# Nanobody swaps against a Streptococcus minor capsid protein

The target is a minor capsid protein from Streptococcus.

Target sequence: MIDKRMLVDTAIIKKRIGIDEWGKETFGGDLYIDPCRFDESTSHVQSQKSGKSKNRTDQFAGVLYIDTDYCNFEIDRSYIDGKLIVDNQEYIIVKIIPNRHPISKRILTYEIEVI

Starting nanobody: EVQLVESGGGVVQPGGSLRLSCAASGFLSRNSPLYWYRQAAGIERELIASIGDGDDLKYVDSVKGRFTISRDNSENTMYLQMNSLRAEDTGLYYCAKLQSGYEVDVDNPPLEFLVWGQGTLVTVSS

Modelled complex:
């Protein structure tokens, strides 16, 4: 379980459910997680320090940490290629790591890697 | 568990103003979606305003330009500034917070997935 004092963020996760008749990706409902923790990649922070302007190609990559105390919904592999929204920024979900208690095997946290 | 308490309701003349407050207790993330609902006699609670991630503000057409929602994260408090009040604004005003871990429409969540305050009465009468 994650220390509650580390959980300062909110997140919305959407599953990619298909493509519409114009080729645009479509997404399901909002899985709302509050509280959670989002940590940005160090490499994207270094890019900002060089004075490069922020744009879509410089978007932060990071990891979302979810404590299952605040999310009883199972987050499985069907959420890969889905959307993550944190701090009014959108990311694509590329990896989902469930972390289990070593004895009970219950999922305690998710680590969700995004680009 | 977050607990919500509304205040600031009262009796006011048409054209008058009121400022409602919604104080939250417990842990509340700085970007949590928060909502104002109102309920007139004989009808269901209706969403009137919301403040979301990045202070994204939304209003129903009947209150646009008259009501302003805001939040102060240092006080853990949301506000509704109501100006140019009309008789049809009379009702119970509730603040609400979305429960975590459910797949819903965050812009218009089902009422059963919200944590509610007790409400504060606003009466607009001559």
């Amino acid at each position: 379980m994650i220390d509650k004092r580390m959980l300062v963020d909110t997140a919305i996760i959407k599953k990619r459910i298909g493509i519409d008749e114009w080729g645009k990706e479509t997404f399901g409902g909002d899985l709302y997680i509050d509280p959670c923790r989002f940590d940005e990649s160090t490499s994207h922070v270094q890019s900002q320090k060089s004075g490069k302007s922020k744009n879509r190609t410089d978007q932060f990559a990071g990891v979302l940490y979810i404590d299952t105390d605040y999310c009883n919904f199972e987050i499985d592999r069907s959420y890969i290629d889905g959307k993550l929204i944190v701090d009014n920024q959108e990311y694509i979900i590329v990896k989902i790591i469930p972390n289990r208690h070593p004895i009970s095997k219950r999922i305690l946290t998710y680590e969700i890697e995004v680009i | 568990e977050v607990q919500l308490v509304e205040s600031g309701g009262g009796v006011v003349q048409p054209g008058g103003s009121l400022r409602l407050s919604c104080a939250a207790s417990g842990f509340l993330s700085r970007n949590s979606p928060l909502y104002w609902y109102r309920q007139a006699a004989g009808i269901e609670r209706e969403l009137i305003a919301s403040i979301g991630d990045g202070d994204d503000l939304k209003y129903v057409d009947s209150v646009k330009g008259r009501f302003t929602i805001s939040r102060d994260n240092s006080e853990n408090t949301m506000y509704l500034q109501m100006n140019s009040l009309r008789a049809e604004d009379t009702g119970l005003y509730y603040c609400a917070k979305l429960q975590s871990g459910y797949e819903v429409d965050v812009d218009n969540p089902p009422l059963e997935f919200l944590v509610w305050g007790q409400g504060t009465l606003v009466t607009v009468s001559s």

All structures and binding outcomes here are computed predictions, not laboratory measurements.

## Trial 1: L98→W

Does L98→W in CDR3 make the nanobody a less effective binder?

Prediction: Yes, far less effective. Binder L98 rests against target Y32, whereas the tryptophan variant cannot be placed reliably on the target. The double ring may be too bulky here. The starting design remains the current lead.

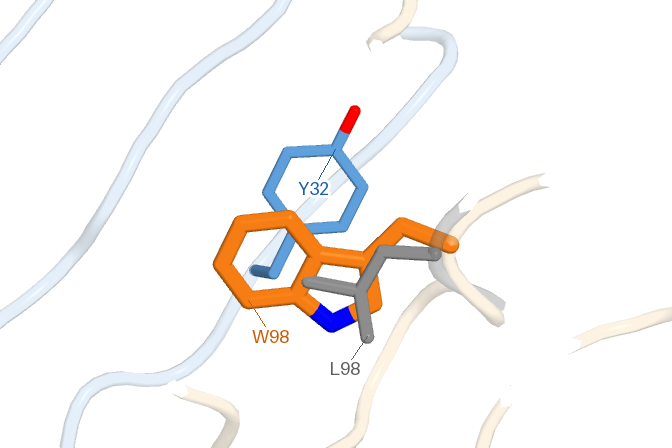
L98→W beside target Y32, with the old side chain gray, the new one orange and the target blue. Each close-up shows one of several predicted models, with close polar atoms joined by dashes; a bond that most other predictions lack is treated as absent in the text.

## Trial 2: E103→I

Would you expect E103→I in CDR3 to destabilize the complex?

Prediction: No, the complex is likely much more stable. Glutamate lies against target G29 and D30; isoleucine keeps those contacts and adds target L31 and F73. It probably gains by covering greasy side chains and removing a negative charge beside target D30. This variant becomes the current lead.

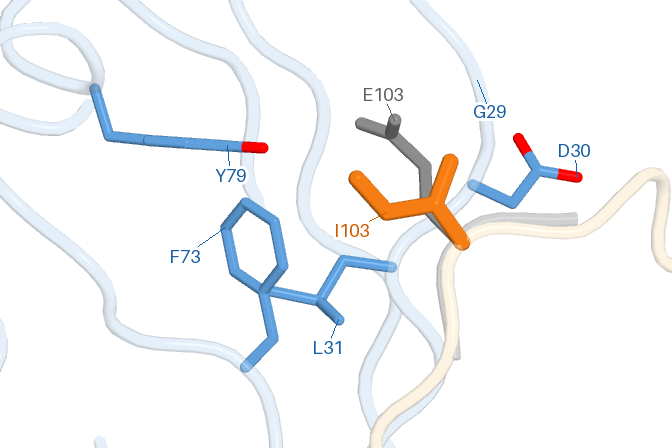
E103→I with target G29, D30, L31 and F73.

## Trial 3: F27→R

Does F27→R in CDR1 weaken binding?

Prediction: No, it strengthens it. Phenylalanine leans on target K4, while arginine hydrogen-bonds to the backbone of target K4 and L7. Binder S29 loses its bond to the backbone of target D9, but a polar residue seems to suit position 27 better. The swap joins E103→I in the current lead.

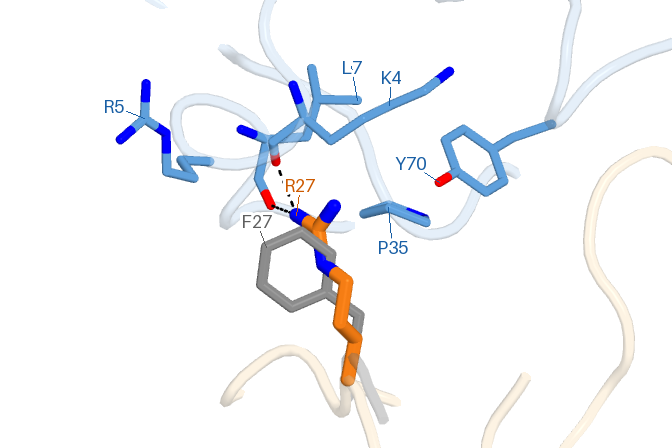
F27→R with target K4, R5 and L7.

## Trial 4: D56→I

What is the verdict on D56→I in CDR2?

Prediction: Neutral. Aspartate has no lasting contact with the target, and isoleucine only grazes target N88, so the position is probably too peripheral to matter. The swap is not kept.

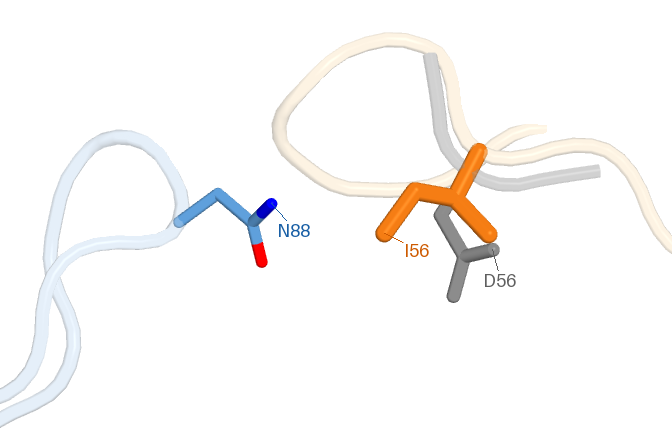
D56→I with target N88.

## Trial 5: R30→L

Put plainly, does R30→L in CDR1 help or harm binding?

Prediction: It harms it greatly. Arginine forms salt bridges with target D9 and D87, while uncharged leucine finds no stable partner. Other hydrogen bonds disappear too, from binder N31 and D53 to target D87 and from binder R27 to target L7. The current lead keeps R30.

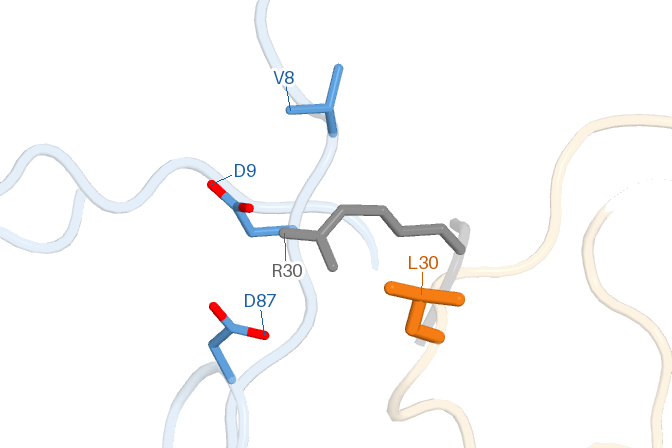
R30→L with target V8, D9 and D87.

## Trial 6: R30→W

Does R30→W raise binding?

Prediction: It doesn't; it lowers it sharply. Tryptophan gives up the same salt bridges and merely brushes target V8. Binder S29 gains contact with target D9, and binder I103 with target D30, but this apparently cannot offset the missing charge. The swap is dropped.

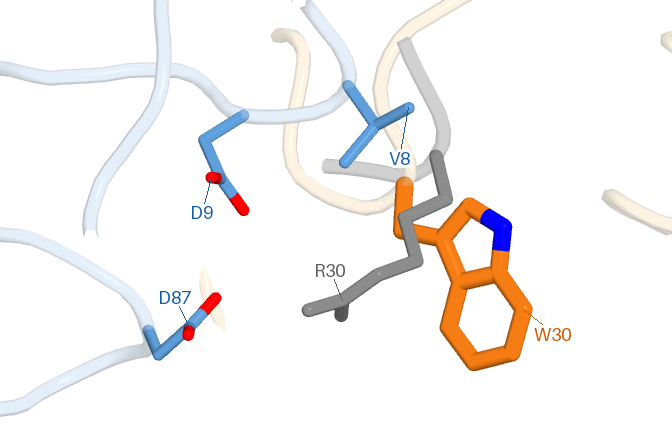
R30→W with target V8, D9 and D87.

## Trial 7: L98→H

Does L98→H make the nanobody a less effective binder?

Prediction: Yes, much less effective. Histidine still meets target Y32, but its polar ring may fit less well than leucine. CDR1 contacts also change: binder R27, R30 and N31 lose their links to target L7, D9 and D87, respectively, while binder S29 picks up target T10 and binder S32 bonds to target Y32. Leucine stays.

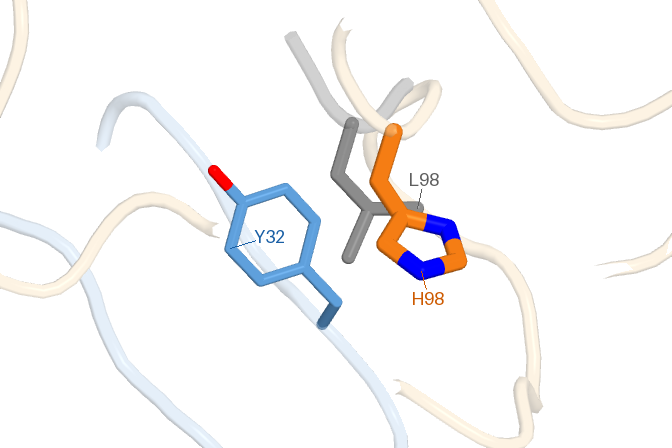
L98→H with target Y32.

## Trial 8: S100→R

Would you expect S100→R in CDR3 to destabilize the complex?

Prediction: Yes, the complex is likely far less stable. Serine nestles against target D34 and Y70 and hydrogen-bonds to their backbone. Arginine retains only the packing against Y70, and binder V106 loses its hold on target D30. Although binder S32 gains a bond to target T10, the long side chain seems a poor substitute for a small hydroxyl. The current lead is unchanged.

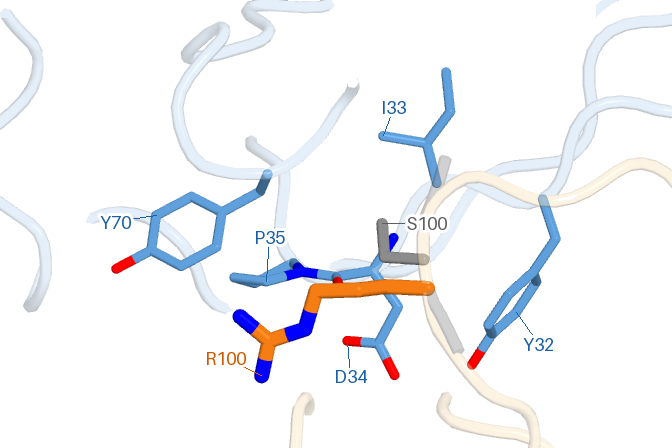
S100→R with target Y32, D34 and Y70.

## Trial 9: G101→Y

Does G101→Y in CDR3 weaken binding?

Prediction: Yes, severely. Glycine makes a backbone-to-backbone hydrogen bond with target Y32, and with tyrosine no trustworthy bound arrangement emerges. Such a close approach of the chains probably leaves no room for a ring. Glycine stays.

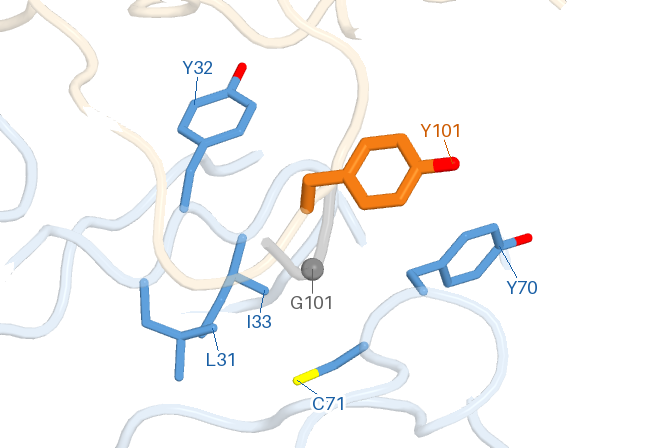
G101→Y with target L31, Y32, I33 and Y70.

## Trial 10: R30→K

What is the verdict on R30→K?

Prediction: Neutral. Arginine's salt bridges to target D9 and D87 give way to a faint contact with D87, and binder R27 loses its bond to target L7. Since lysine is tolerated where leucine and tryptophan are not, positive charge near these acids may matter more than exact pairing. The current lead retains arginine.

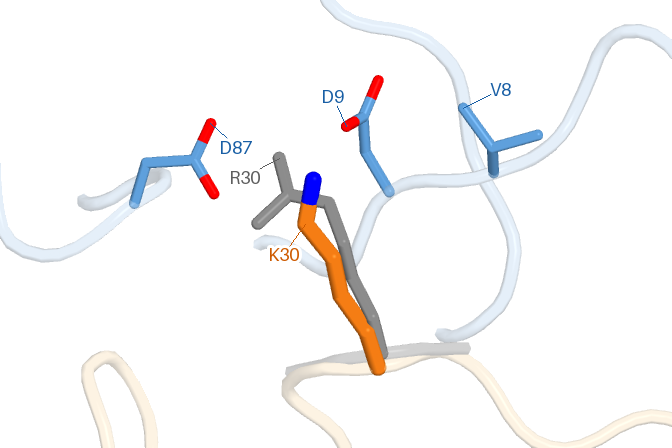
R30→K with target V8, D9 and D87.

## Trial 11: P33→L

Put plainly, does P33→L in CDR1 help or harm binding?

Prediction: It helps. Both residues sit against target Y32, but leucine also hydrogen-bonds to it through the backbone. Proline lacks a backbone NH, so supplying one plausibly explains the gain. The swap is carried into the current lead.

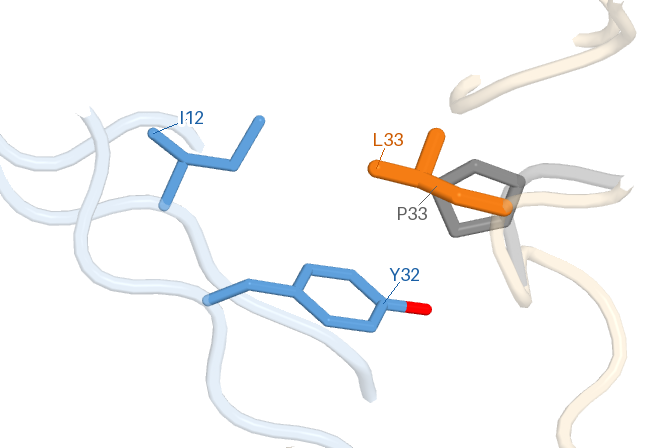
P33→L with target I12 and Y32.

## Trial 12: R27→S

Does R27→S raise binding?

Prediction: It doesn't; binding is about flat. In the current lead, arginine only skims target V8, and serine makes no persistent contact. Arginine therefore looks dispensable, and its earlier benefit may have come partly from removing phenylalanine. The swap is not adopted.

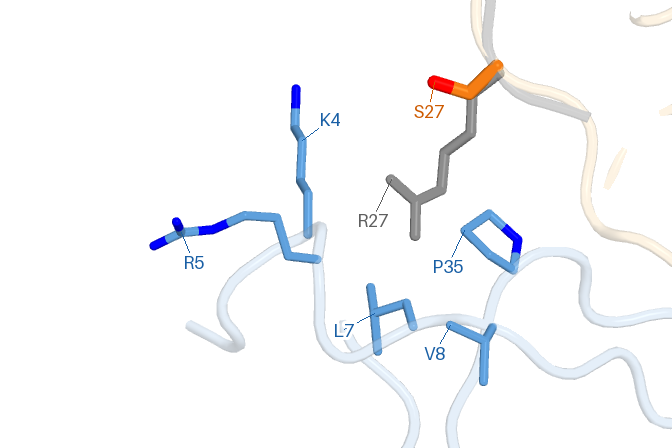
R27→S with target K4, L7 and V8.

## Trial 13: S100→P

Does S100→P make the nanobody a less effective binder?

Prediction: Yes, less effective. Proline lies against target Y32, I33 and D34 but loses serine's hydrogen bonds to the backbone of target D34 and Y70. Binder Y102 also loses its backbone bond to target Y32. Packing apparently cannot replace these bonds, and serine stays.

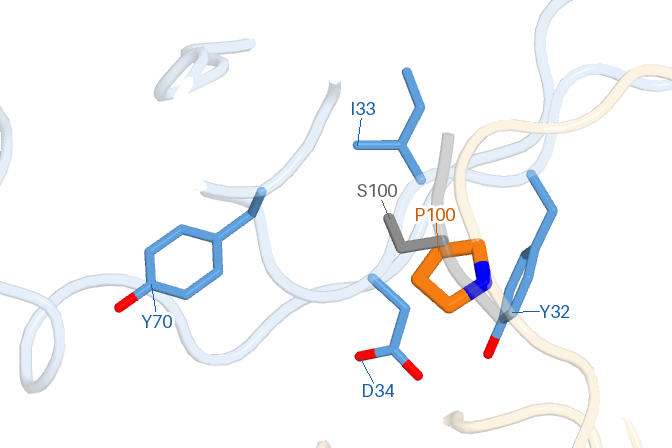
S100→P with target Y32, I33, D34 and Y70.

## Trial 14: I103→V

Would you expect I103→V to destabilize the complex?

Prediction: No, stability likely stays about the same. Valine is a carbon smaller yet touches the same target residues, G29, L31 and F73, suggesting that either branched hydrophobic side chain serves. The current lead keeps isoleucine.

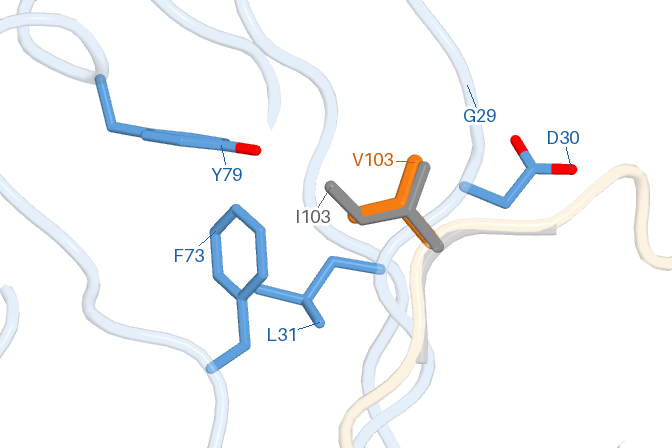
I103→V with target G29, L31 and F73.

## Trial 15: L33→M

Does L33→M weaken binding?

Prediction: No, binding looks unaffected. Methionine preserves both the packing and the backbone hydrogen bond with target Y32. This fits the idea that the advantage over proline lies in the backbone. Leucine is retained.

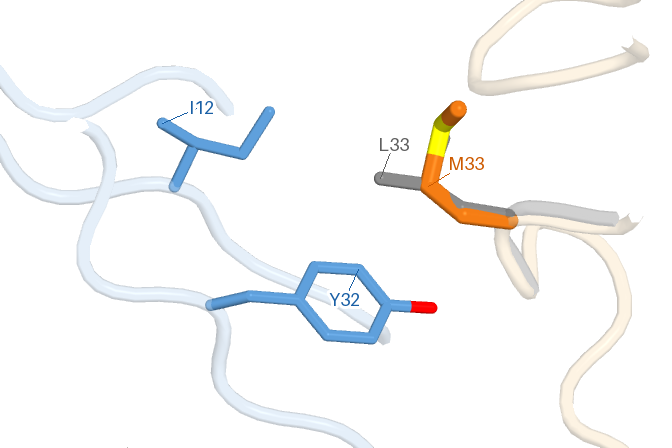
L33→M with target I12 and Y32.

## Trial 16: G101→L

What is the verdict on G101→L?

Prediction: Strongly detrimental. Glycine pairs with the backbone of target Y32, whereas the leucine variant yields no dependable model of the complex. As with tyrosine, crowding is a likely cause, though there are no contacts to confirm it. The swap is dropped.

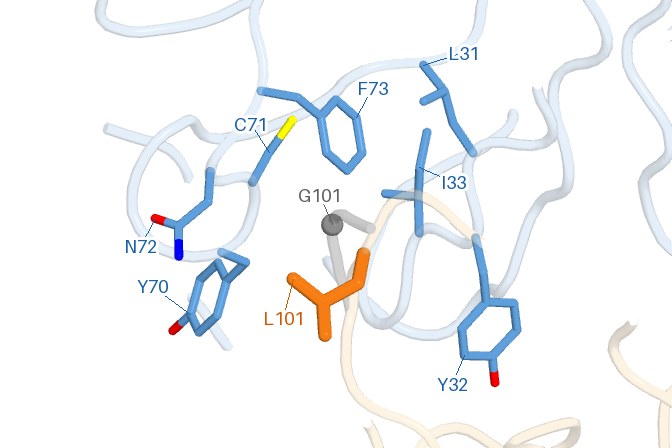
G101→L with target L31, Y32, I33 and Y70.

## The resulting design

The best design overall carries F27→R + P33→L + E103→I and is predicted to bind far better than the starting nanobody.

Final sequence: EVQLVESGGGVVQPGGSLRLSCAASGRLSRNSLLYWYRQAAGIERELIASIGDGDDLKYVDSVKGRFTISRDNSENTMYLQMNSLRAEDTGLYYCAKLQSGYIVDVDNPPLEFLVWGQGTLVTVSS

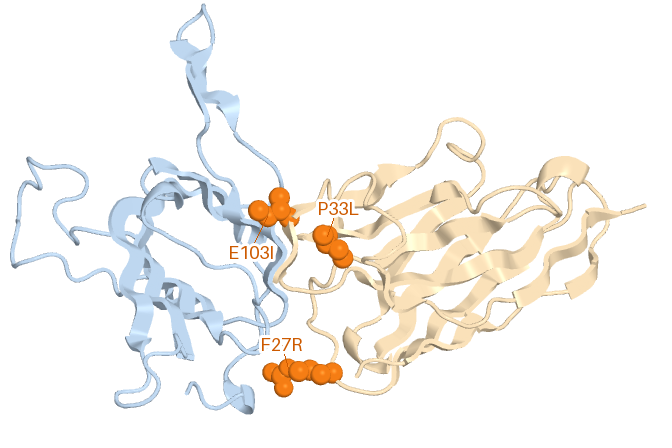
The final complex, with the target pale blue, the binder pale orange and the side chains of F27→R + P33→L + E103→I as orange spheres.

## What does this target want from a binder?

The predictions favor a CDR3 that runs along the target strand from D30 to D34, with binder G101, Y102, V104 and V106 making backbone hydrogen bonds. Along this loop they favor leucine at 98 against target Y32, serine's small hydroxyl at 100, glycine at 101, and isoleucine or valine at 103 against target L31 and F73.

In CDR1, they favor arginine or lysine at 30, near target D9 and D87, and leucine or methionine at 33. Binder position 27 accepts arginine or serine. The final model also links binder S29, S32 and K97 to target D34, and binder N31 and D53 to target D87, though no swap tests those positions.

The costliest binder changes in the predictions are tryptophan or histidine at 98, arginine at 100, bulky residues at 101, uncharged hydrophobic residues at 30 and glutamate at 103. Proline at 33 or 100 and phenylalanine at 27 carry smaller predicted penalties and are also best avoided.